Mutational trials of a minibinder against the amidohydrolase PncC

This site on the bacterial nicotinamide-nucleotide amidohydrolase PncC posed a mixed chemical problem. A binder had to satisfy the backbone hydrogen bonds of an exposed strand while accommodating the arginines, lysines, glutamate and tryptophans around it. All structures were generated by a model, and effects on binding were predicted from those interfaces rather than measured.

Target sequence: MDTYLISRAVAEVGECLRVQKHFLATAESCTGGLLASTLTDTPGSSEWFAGSVVAYSNAVKNKLLGVPDETLEQHGAVSEPVVLAMARGVLETIGADVSVAVSGIAGPSGGTPEKPVGTVWIAWAWPGGSRAKRYNFQGTRDQVKSQTVMAAINGLLGVTK

Starting 63-residue minibinder: SDEEEIKEEIEEFREELGAPVKAELKDGFLRVTPEKDDDASDSLNFPADGRQYKSILDDLGLS

The two are predicted to dock like this:
């Protein structure tokens, strides 16, 4: 939403990664490429951004990110186990030092009582560990996607120290 | 050391949450989550790989 806040957060993430000589990879579902686009809007991002997988279907989550079919069947695509597997998978597939993955229900349809529209899981991974967090964003489809991007980038600030 | 880094990450997680955490070994990971079941919406995970986490957890008061 706030272009200034997003660009400052991206610049800070990029500076941390560049100084450490670390590379970032991303895996997206609900954001459809918006996370990667936002990260690469900052000039010089090729020094720290390695690439992205837009894993919009379960088949692509399995084929490119190694998310097990059983995990997808048991927990659904918008879940902690799946988003952790996406973050770990893209780290391996692209060969980066830090990753972030997002999977959610941007709406206006697709929600359930247990996972209403606006439910988004985000995971961050690095060689020594990983973190996952569920968010319940409000607003339109575009607003859910924008909030997802901002939350993903803010979480990277904690990981890239 | 890896153990010092893991302790620091768990302490930062607890401070960010502002709430007690719990730890369990699950599916090959040391999994750290908010103590309340309803708040299992946030997790910090470390590969277990046969590693002994008892000392780390004891120092942090987590089991």
């Amino acid at each position: 939403m706030d272009t200034y806040l997003i660009s400052r957060a991206v610049a800070e993430v990029g500076e941390c990664l560049r100084v450490q000589k670390h590379f970032l990879a991303t895996a997206e579902s609900c954001t459809g490429g918006l996370l990667a686009s936002t990260l690469t809007d900052t000039p010089g991002s090729s020094e720290w951004f390695a690439g992205s997988v837009v894993a919009y279907s379960n088949a692509v989550k399995n084929k490119l990110l190694g998310v097990p079919d059983e995990t997808l069947e048991q927990h659904g695509a918008v879940s902690e186990p799946v988003v952790l597997a996406m973050a770990r998978g893209v780290l391996e597939t692209i060969g980066a030092d830090v990753s972030v993955a997002v999977s959610g229900i941007a709406g206006p349809s697709g929600g359930t009582p247990e996972k209403p529209v606006g439910t988004v899981w985000i995971a961050w991974a690095w060689p020594g560990g990983s973190r996952a967090k569920r968010y319940n964003f409000q607003g339109t489809r575009d607003q859910v996607k924008s909030q997802t991007v901002m939350a993903a980038i803010n979480g990277l600030l904690g990981v890239t120290k | 050391s890896d153990e010092e880094e893991i302790k620091e990450e768990i302490e930062e997680f607890r401070e960010e949450l502002g709430a007690p955490v719990k730890a369990e070994l699950k599916d090959g990971f040391l999994r750290v989550t908010p103590e309340k079941d309803d708040d299992a919406s946030d997790s910090l995970n470390f590969p277990a790989d046969g590693r002994q986490y008892k000392s780390i957890l004891d120092d942090l008061g987590l089991s």

At the start, binder Ser41, Ser43 and Asn45 paired with the backbone of target Arg134, Ala132 and Ser130, respectively. Binder Phe13, Glu16 and Asp42 gathered around target Arg131, while binder Arg31 and Glu12 formed salt bridges with target Glu80 and Lys161, respectively.

Trial 1 mutated binder Ser41 to Thr, Asn45 to His and Gly50 to Lys. Loop residue Ser41 lay against target Arg134, Asn45 in the third strand bonded to target Ser130, and Gly50 in the second helix had no persistent contact. The combination was a predicted upgrade to binding and was carried forward. Thr41 kept the serine's contacts and Lys50 gained none, while His45 retained the backbone bond and rested against target Leu84 and Ser130. The ring's added packing may have helped, although its effect was not isolated.

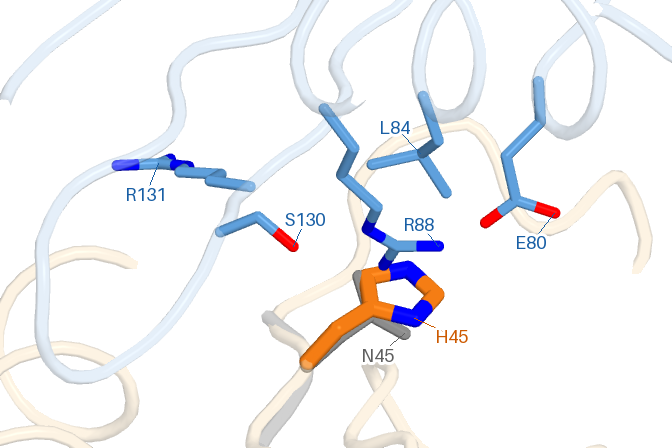
Binder Asn45 (gray) to His (orange), with target Glu80, Leu84, Arg88, Ser130 and Arg131 in blue. Dashes in these pictures mark polar contacts in a single prediction; a bond that most other predictions lack is treated as absent in the text.

Trial 2 changed Glu9 to Asp, Phe29 to Glu and His45 to Arg. Glu9 in the first helix grazed target Trp126, Phe29 in the second strand leaned on target Arg88, and His45 covered target Leu84. Against the best design so far, the computed outcome was flat for binding, and the mutations were dropped. Glu29 formed a salt bridge with target Arg88, and Arg45 with target Glu80. However, Arg45 also approached the like-charged Arg88 and binder Arg31 lost its bridge to Glu80, so gains and losses may have cancelled.

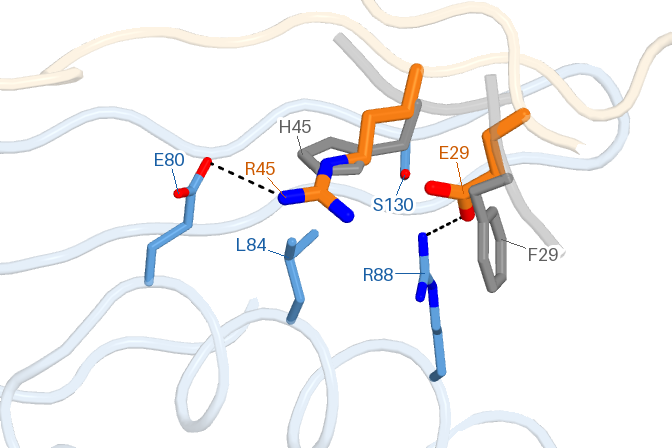
Binder His45 to Arg and Phe29 to Glu, with target Glu80, Leu84, Arg88 and Ser130.

Trial 3 changed Glu16 to Gln, Leu44 to Met and His45 to Leu. Glu16 in the first helix paired with target Arg131, while Leu44 and His45 contacted target Trp126 and Leu84, respectively. The substitutions greatly reduced predicted affinity and were discarded. Gln16 offered Arg131 a hydrogen bond in place of a salt bridge, Met44 touched both Trp126 and Arg131, and Leu45 still met Leu84. Removing a charge beside the arginine was one plausible cost.

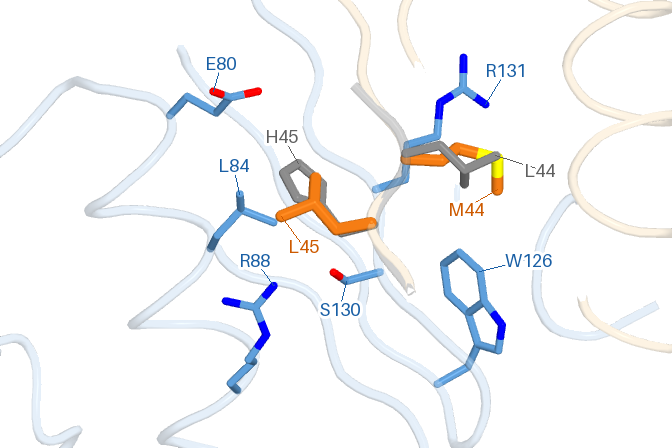
Binder His45 to Leu and Leu44 to Met, with target Leu84, Trp126, Ser130 and Arg131.

Trial 4 mutated Asp42 to Ser and Ser43 to Tyr in the third strand. Asp42 formed a salt bridge with target Arg131 and lay against target Lys133, and Ser43 hydrogen-bonded to target Glu80. When introduced into this binder, the pair severely impaired predicted binding and was not kept. The variant could not be placed reliably on the target, leaving its contacts unknown. Lost charge or added bulk may have disturbed the strand pairing.

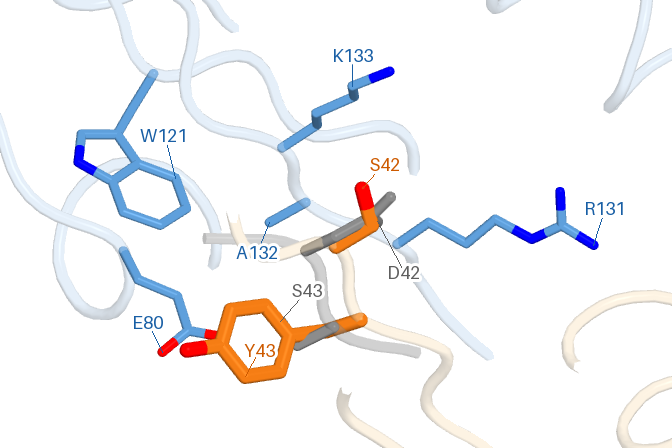
Binder Ser43 to Tyr and Asp42 to Ser, with target Glu80, Trp121, Arg131, Ala132 and Lys133.

Trial 5 changed Arg31 to Lys and Thr41 to Val. Arg31 reached from the second strand to target Glu80, and Thr41 adjoined target Arg134. Relative to the best design so far, the variant reduced modelled binding and was set aside. Lys31 preserved the salt bridge, and Val41 the packing and backbone bond, so the contacts did not explain the decline.

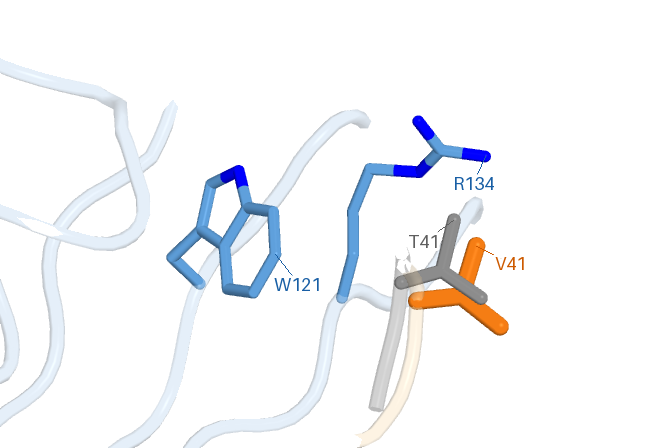
Binder Thr41 to Val, with target Trp121 and Arg134.

Trial 6 changed Asp42 to Glu and Phe46 to Met. Asp42 paired with target Arg131, while Phe46, further along the strand, skimmed target Gly128 and Gly129. This was a predicted downgrade to binding, and neither mutation was retained. Glu42 still touched target Lys133 but lost the salt bridge, and Met46 remained peripheral. The longer acid may have fitted this position less well.

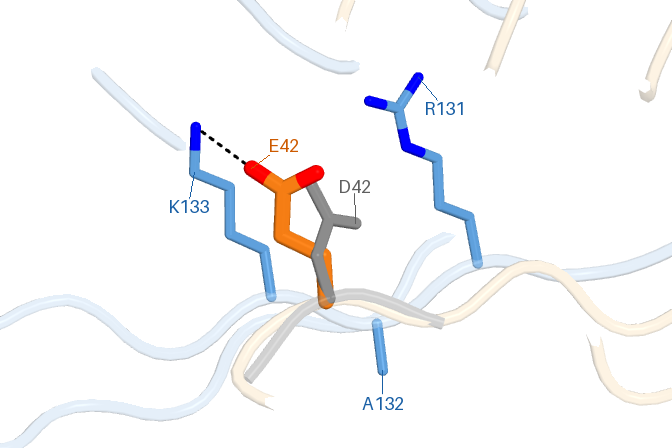
Binder Asp42 to Glu, with target Arg131, Ala132 and Lys133.

Trial 7 mutated Phe29 to Tyr and Ala40 to Gly. Phe29 rested against target Arg88, and loop residue Ala40 brushed target Glu80 and Trp121. The computed outcome was positive for binding, and this became the best design so far. Both new residues kept their predecessors' contacts, leaving the cause unclear. A more polar ring might suit the arginine, or glycine might ease the loop into the paired strand.

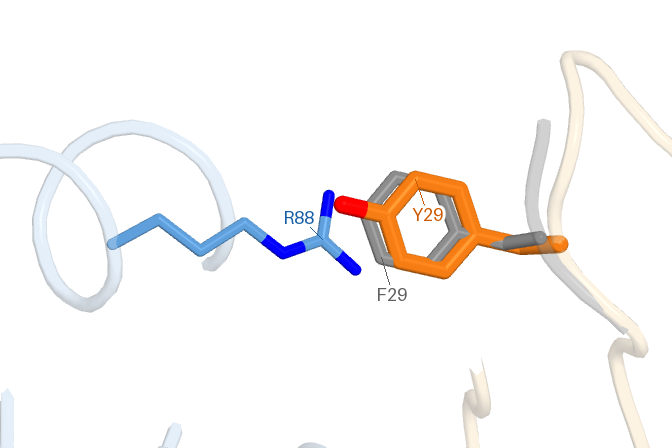
Binder Phe29 to Tyr, with target Arg88.

Trial 8 combined Asp42 to Glu with Phe46 to Tyr. Asp42 engaged target Arg131 and Lys133, whereas Phe46 only grazed target Trp126, Gly128 and Gly129. The substitutions sharply reduced predicted affinity and were dropped. Glu42 formed salt bridges with both Arg131 and Lys133, Tyr46 settled against Gly129, and binder Glu12 recovered a bridge to target Lys161 that had lapsed. However, binder Thr41 lost its packing against target Arg134, and binder His45 lost a hydrogen bond it had acquired with target Glu80. The new charge pairs may have come at the expense of the strand's overall fit.

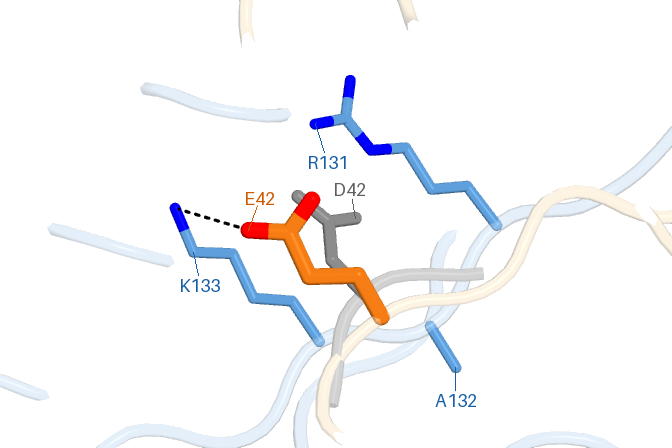
Binder Asp42 to Glu, beside target Arg131, Ala132 and Lys133.

Trial 9 changed Gly40 to Lys and Asp42 to Pro. Gly40 lightly touched target Glu80 and Trp121, and Asp42 held target Arg131. In this binder, the pair greatly impaired modelled binding and was discarded. Lys40 gained no contact, and Pro42 met only target Lys133. Binder Thr41 exchanged its backbone pairing with target Arg134 for a different hydrogen bond and leaned on target Trp121, while binder His45 lost its bond to Glu80. Proline, uncharged and conformationally restricted, probably distorted the strand as well as removing the salt bridge.

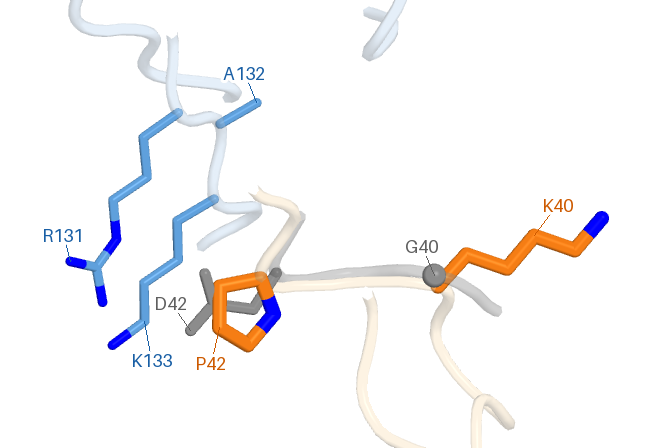
Binder Asp42 to Pro and Gly40 to Lys, with target Arg131, Ala132 and Lys133.

Trial 10 changed Gly40 to Asp, Thr41 to Ile and Asp42 to Glu. Gly40 was marginal to the interface, Thr41 lay against target Arg134, and Asp42 paired with target Arg131. Relative to the best design so far, the variant lowered predicted binding substantially and was not kept. Asp40 only brushed target Trp121 and Glu42 kept the salt bridge, but Ile41 lost its packing against Arg134 despite retaining the backbone bond. The larger side chains may have seated this segment poorly.

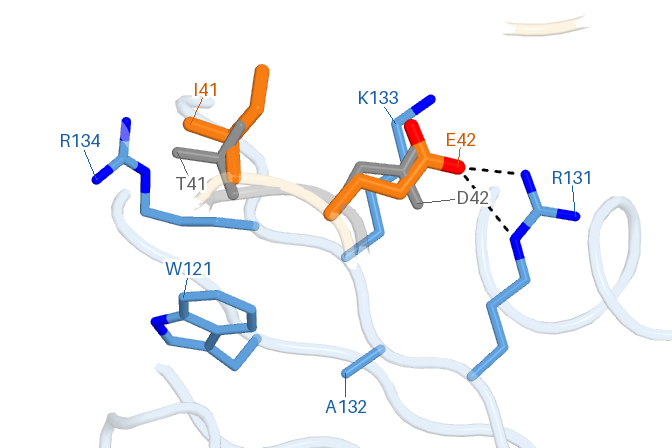
Binder Thr41 to Ile and Asp42 to Glu, with target Trp121, Arg131, Lys133 and Arg134.

Trial 11 mutated Leu17 to Lys in the first helix and Asp49 to Thr in a loop. Neither original residue contacted the target consistently. The pair was a predicted upgrade to binding and was carried forward. Thr49 stayed out of contact, while Lys17 sat near target Arg131 and Lys133, normally an unfavorable meeting of like charges. Binder Glu12 regained its salt bridge with target Lys161, and binder Leu44 lost its packing against target Trp126. The restored bridge may have contributed, but the contacts gave no clear explanation.

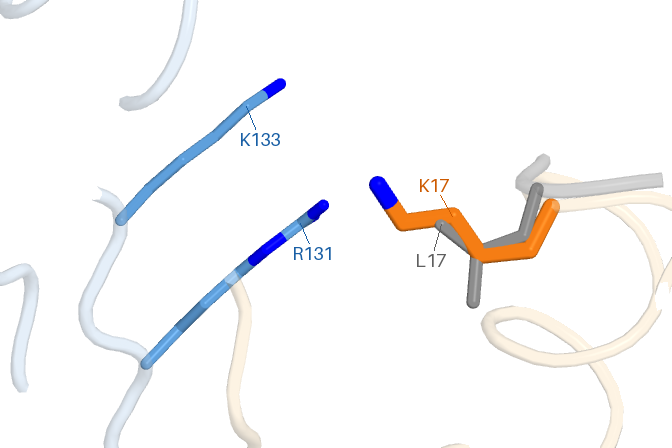
Binder Leu17 to Lys, with target Arg131 and Lys133.

Trial 12 changed Glu9 to Gln, Glu24 to Val and Asp38 to Glu. Glu9 grazed target Trp126, while Glu24 in the first strand and Asp38 in a loop had no lasting contacts. The computed outcome was flat for binding, so the best design so far stood. Only Gln9 gained contacts, lying against Trp126 and hydrogen-bonding to it, apparently with little net benefit.

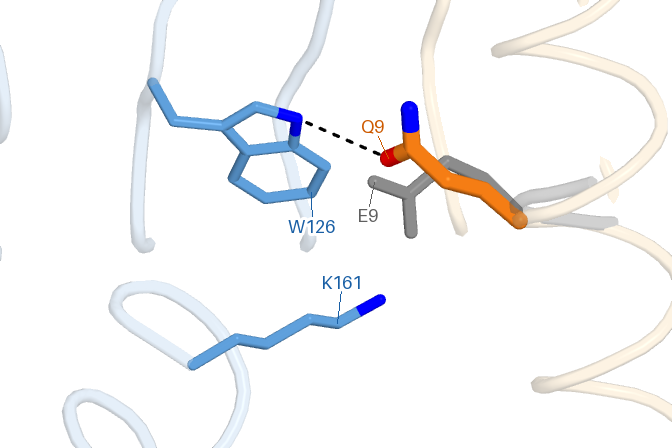
Binder Glu9 to Gln, with target Trp126 and Lys161.

Trial 13 paired Glu9 to Gln, beside target Trp126, with Tyr53 to Phe, off the interface in the second helix. The substitutions were about neutral for predicted affinity and were not retained. Gln9 again engaged Trp126 and Phe53 made no regular contact, suggesting that neither the amide nor the hydroxyl mattered much.

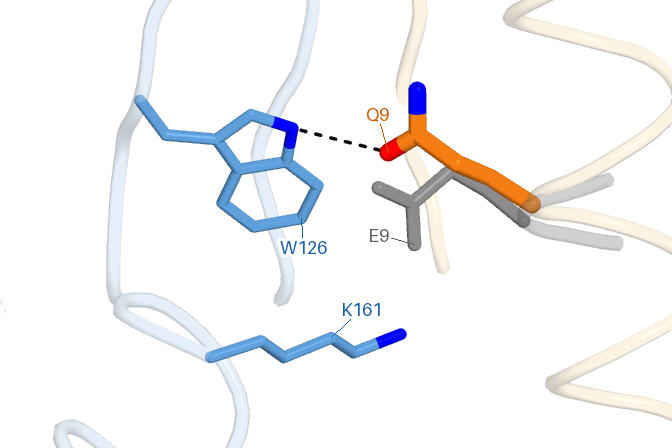
Binder Glu9 to Gln, beside target Trp126 and Lys161.

Trial 14 combined Asp38 to Glu and Tyr53 to Phe, both at positions lacking sustained target contact. When introduced together, they had essentially no effect on modelled binding and were dropped. Both new residues stayed off the interface, which probably accounted for the result.

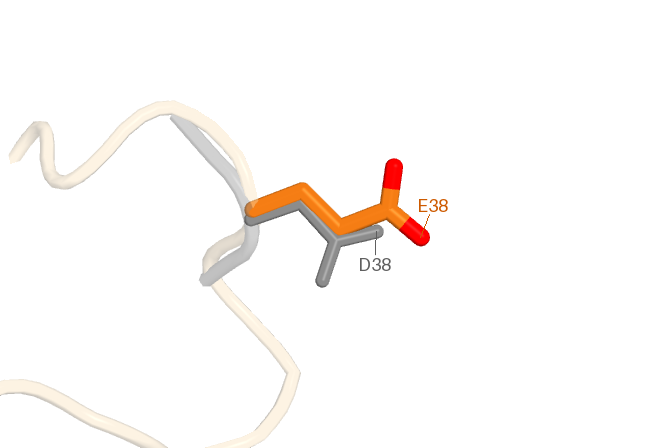
Binder Asp38 to Glu, with no target residue near enough to be drawn.

Trial 15 changed Thr41 to Val and Ser43 to Ala. Both residues paired with the target backbone, and Ser43 also hydrogen-bonded to target Glu80. Relative to the best design so far, the variant reduced predicted binding and was set aside. The backbone bonds survived, but Ala43 could not bond to Glu80. Either missing hydroxyl might have mattered, since Val41 had also accompanied the decline in trial 5.

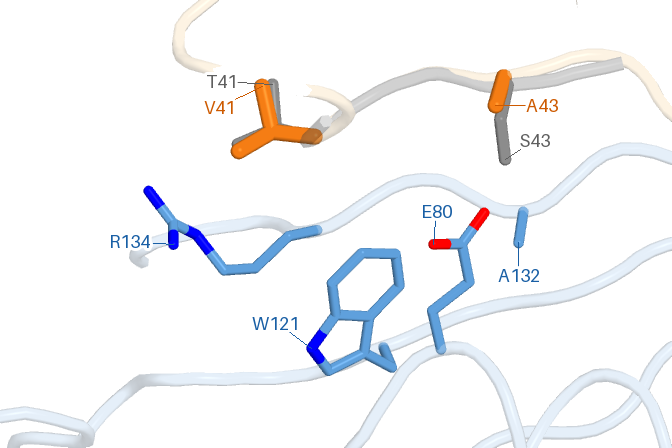
Binder Thr41 to Val and Ser43 to Ala, with target Glu80, Trp121, Ala132 and Arg134.

Trial 16 mutated Glu9 to Gln and Thr33 to Val. Glu9 skimmed target Trp126, and Thr33 in the second strand had no persistent contact. The pair was about neutral for predicted binding and was not kept. Val33 gained no contact and Gln9 once more bonded to Trp126, suggesting that this interaction added little.

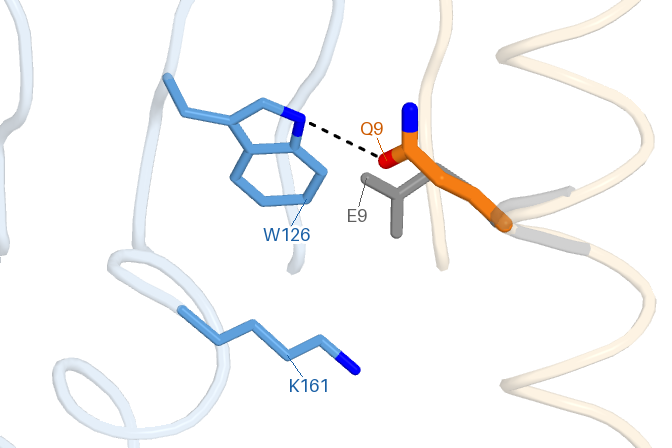
Binder Glu9 to Gln, shown with target Trp126 and Lys161.

The best design overall came from trial 11 and was predicted to bind far better than the starting design. It carried Leu17 to Lys, Phe29 to Tyr, Ala40 to Gly, Ser41 to Thr, Asn45 to His, Asp49 to Thr and Gly50 to Lys.

Final sequence: SDEEEIKEEIEEFREEKGAPVKAELKDGYLRVTPEKDDDGTDSLHFPATKRQYKSILDDLGLS

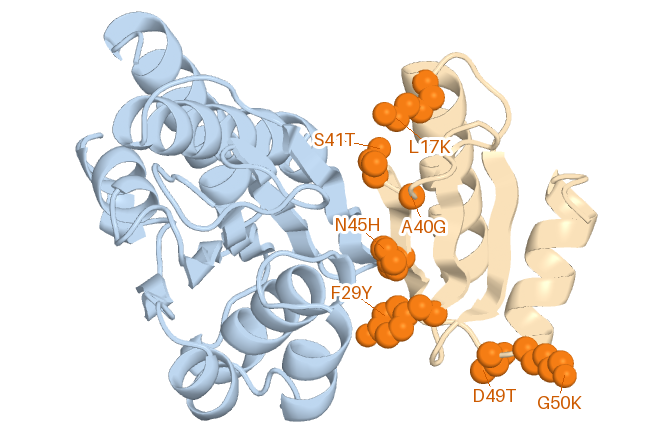
The final complex, with the target pale blue, the binder pale orange and side chains that differ from the start as orange spheres.

The predictions favored a binder whose residues 41 to 45 paired with the target strand from Ser130 to Arg134. Preferred side chains were Thr41 against target Arg134, the short acid Asp42 at target Arg131, the small hydroxyl of Ser43 toward target Glu80, and the polar ring of His45 reaching target Glu80 and Leu84. Around this segment, binder Phe13, Glu16 and Leu44 enclosed target Arg131, aromatic Tyr29 met target Arg88, and Arg31 and Glu12 complemented target Glu80 and Lys161. The predictions disfavored every variant that replaced Asp42, even with glutamate, as well as those that replaced Ser43, placed valine or isoleucine at position 41, or neutralized Glu16. Because mutations always came in groups, these preferences were inferences, but preserving the fit of the paired strand appeared to matter more than adding contacts around it.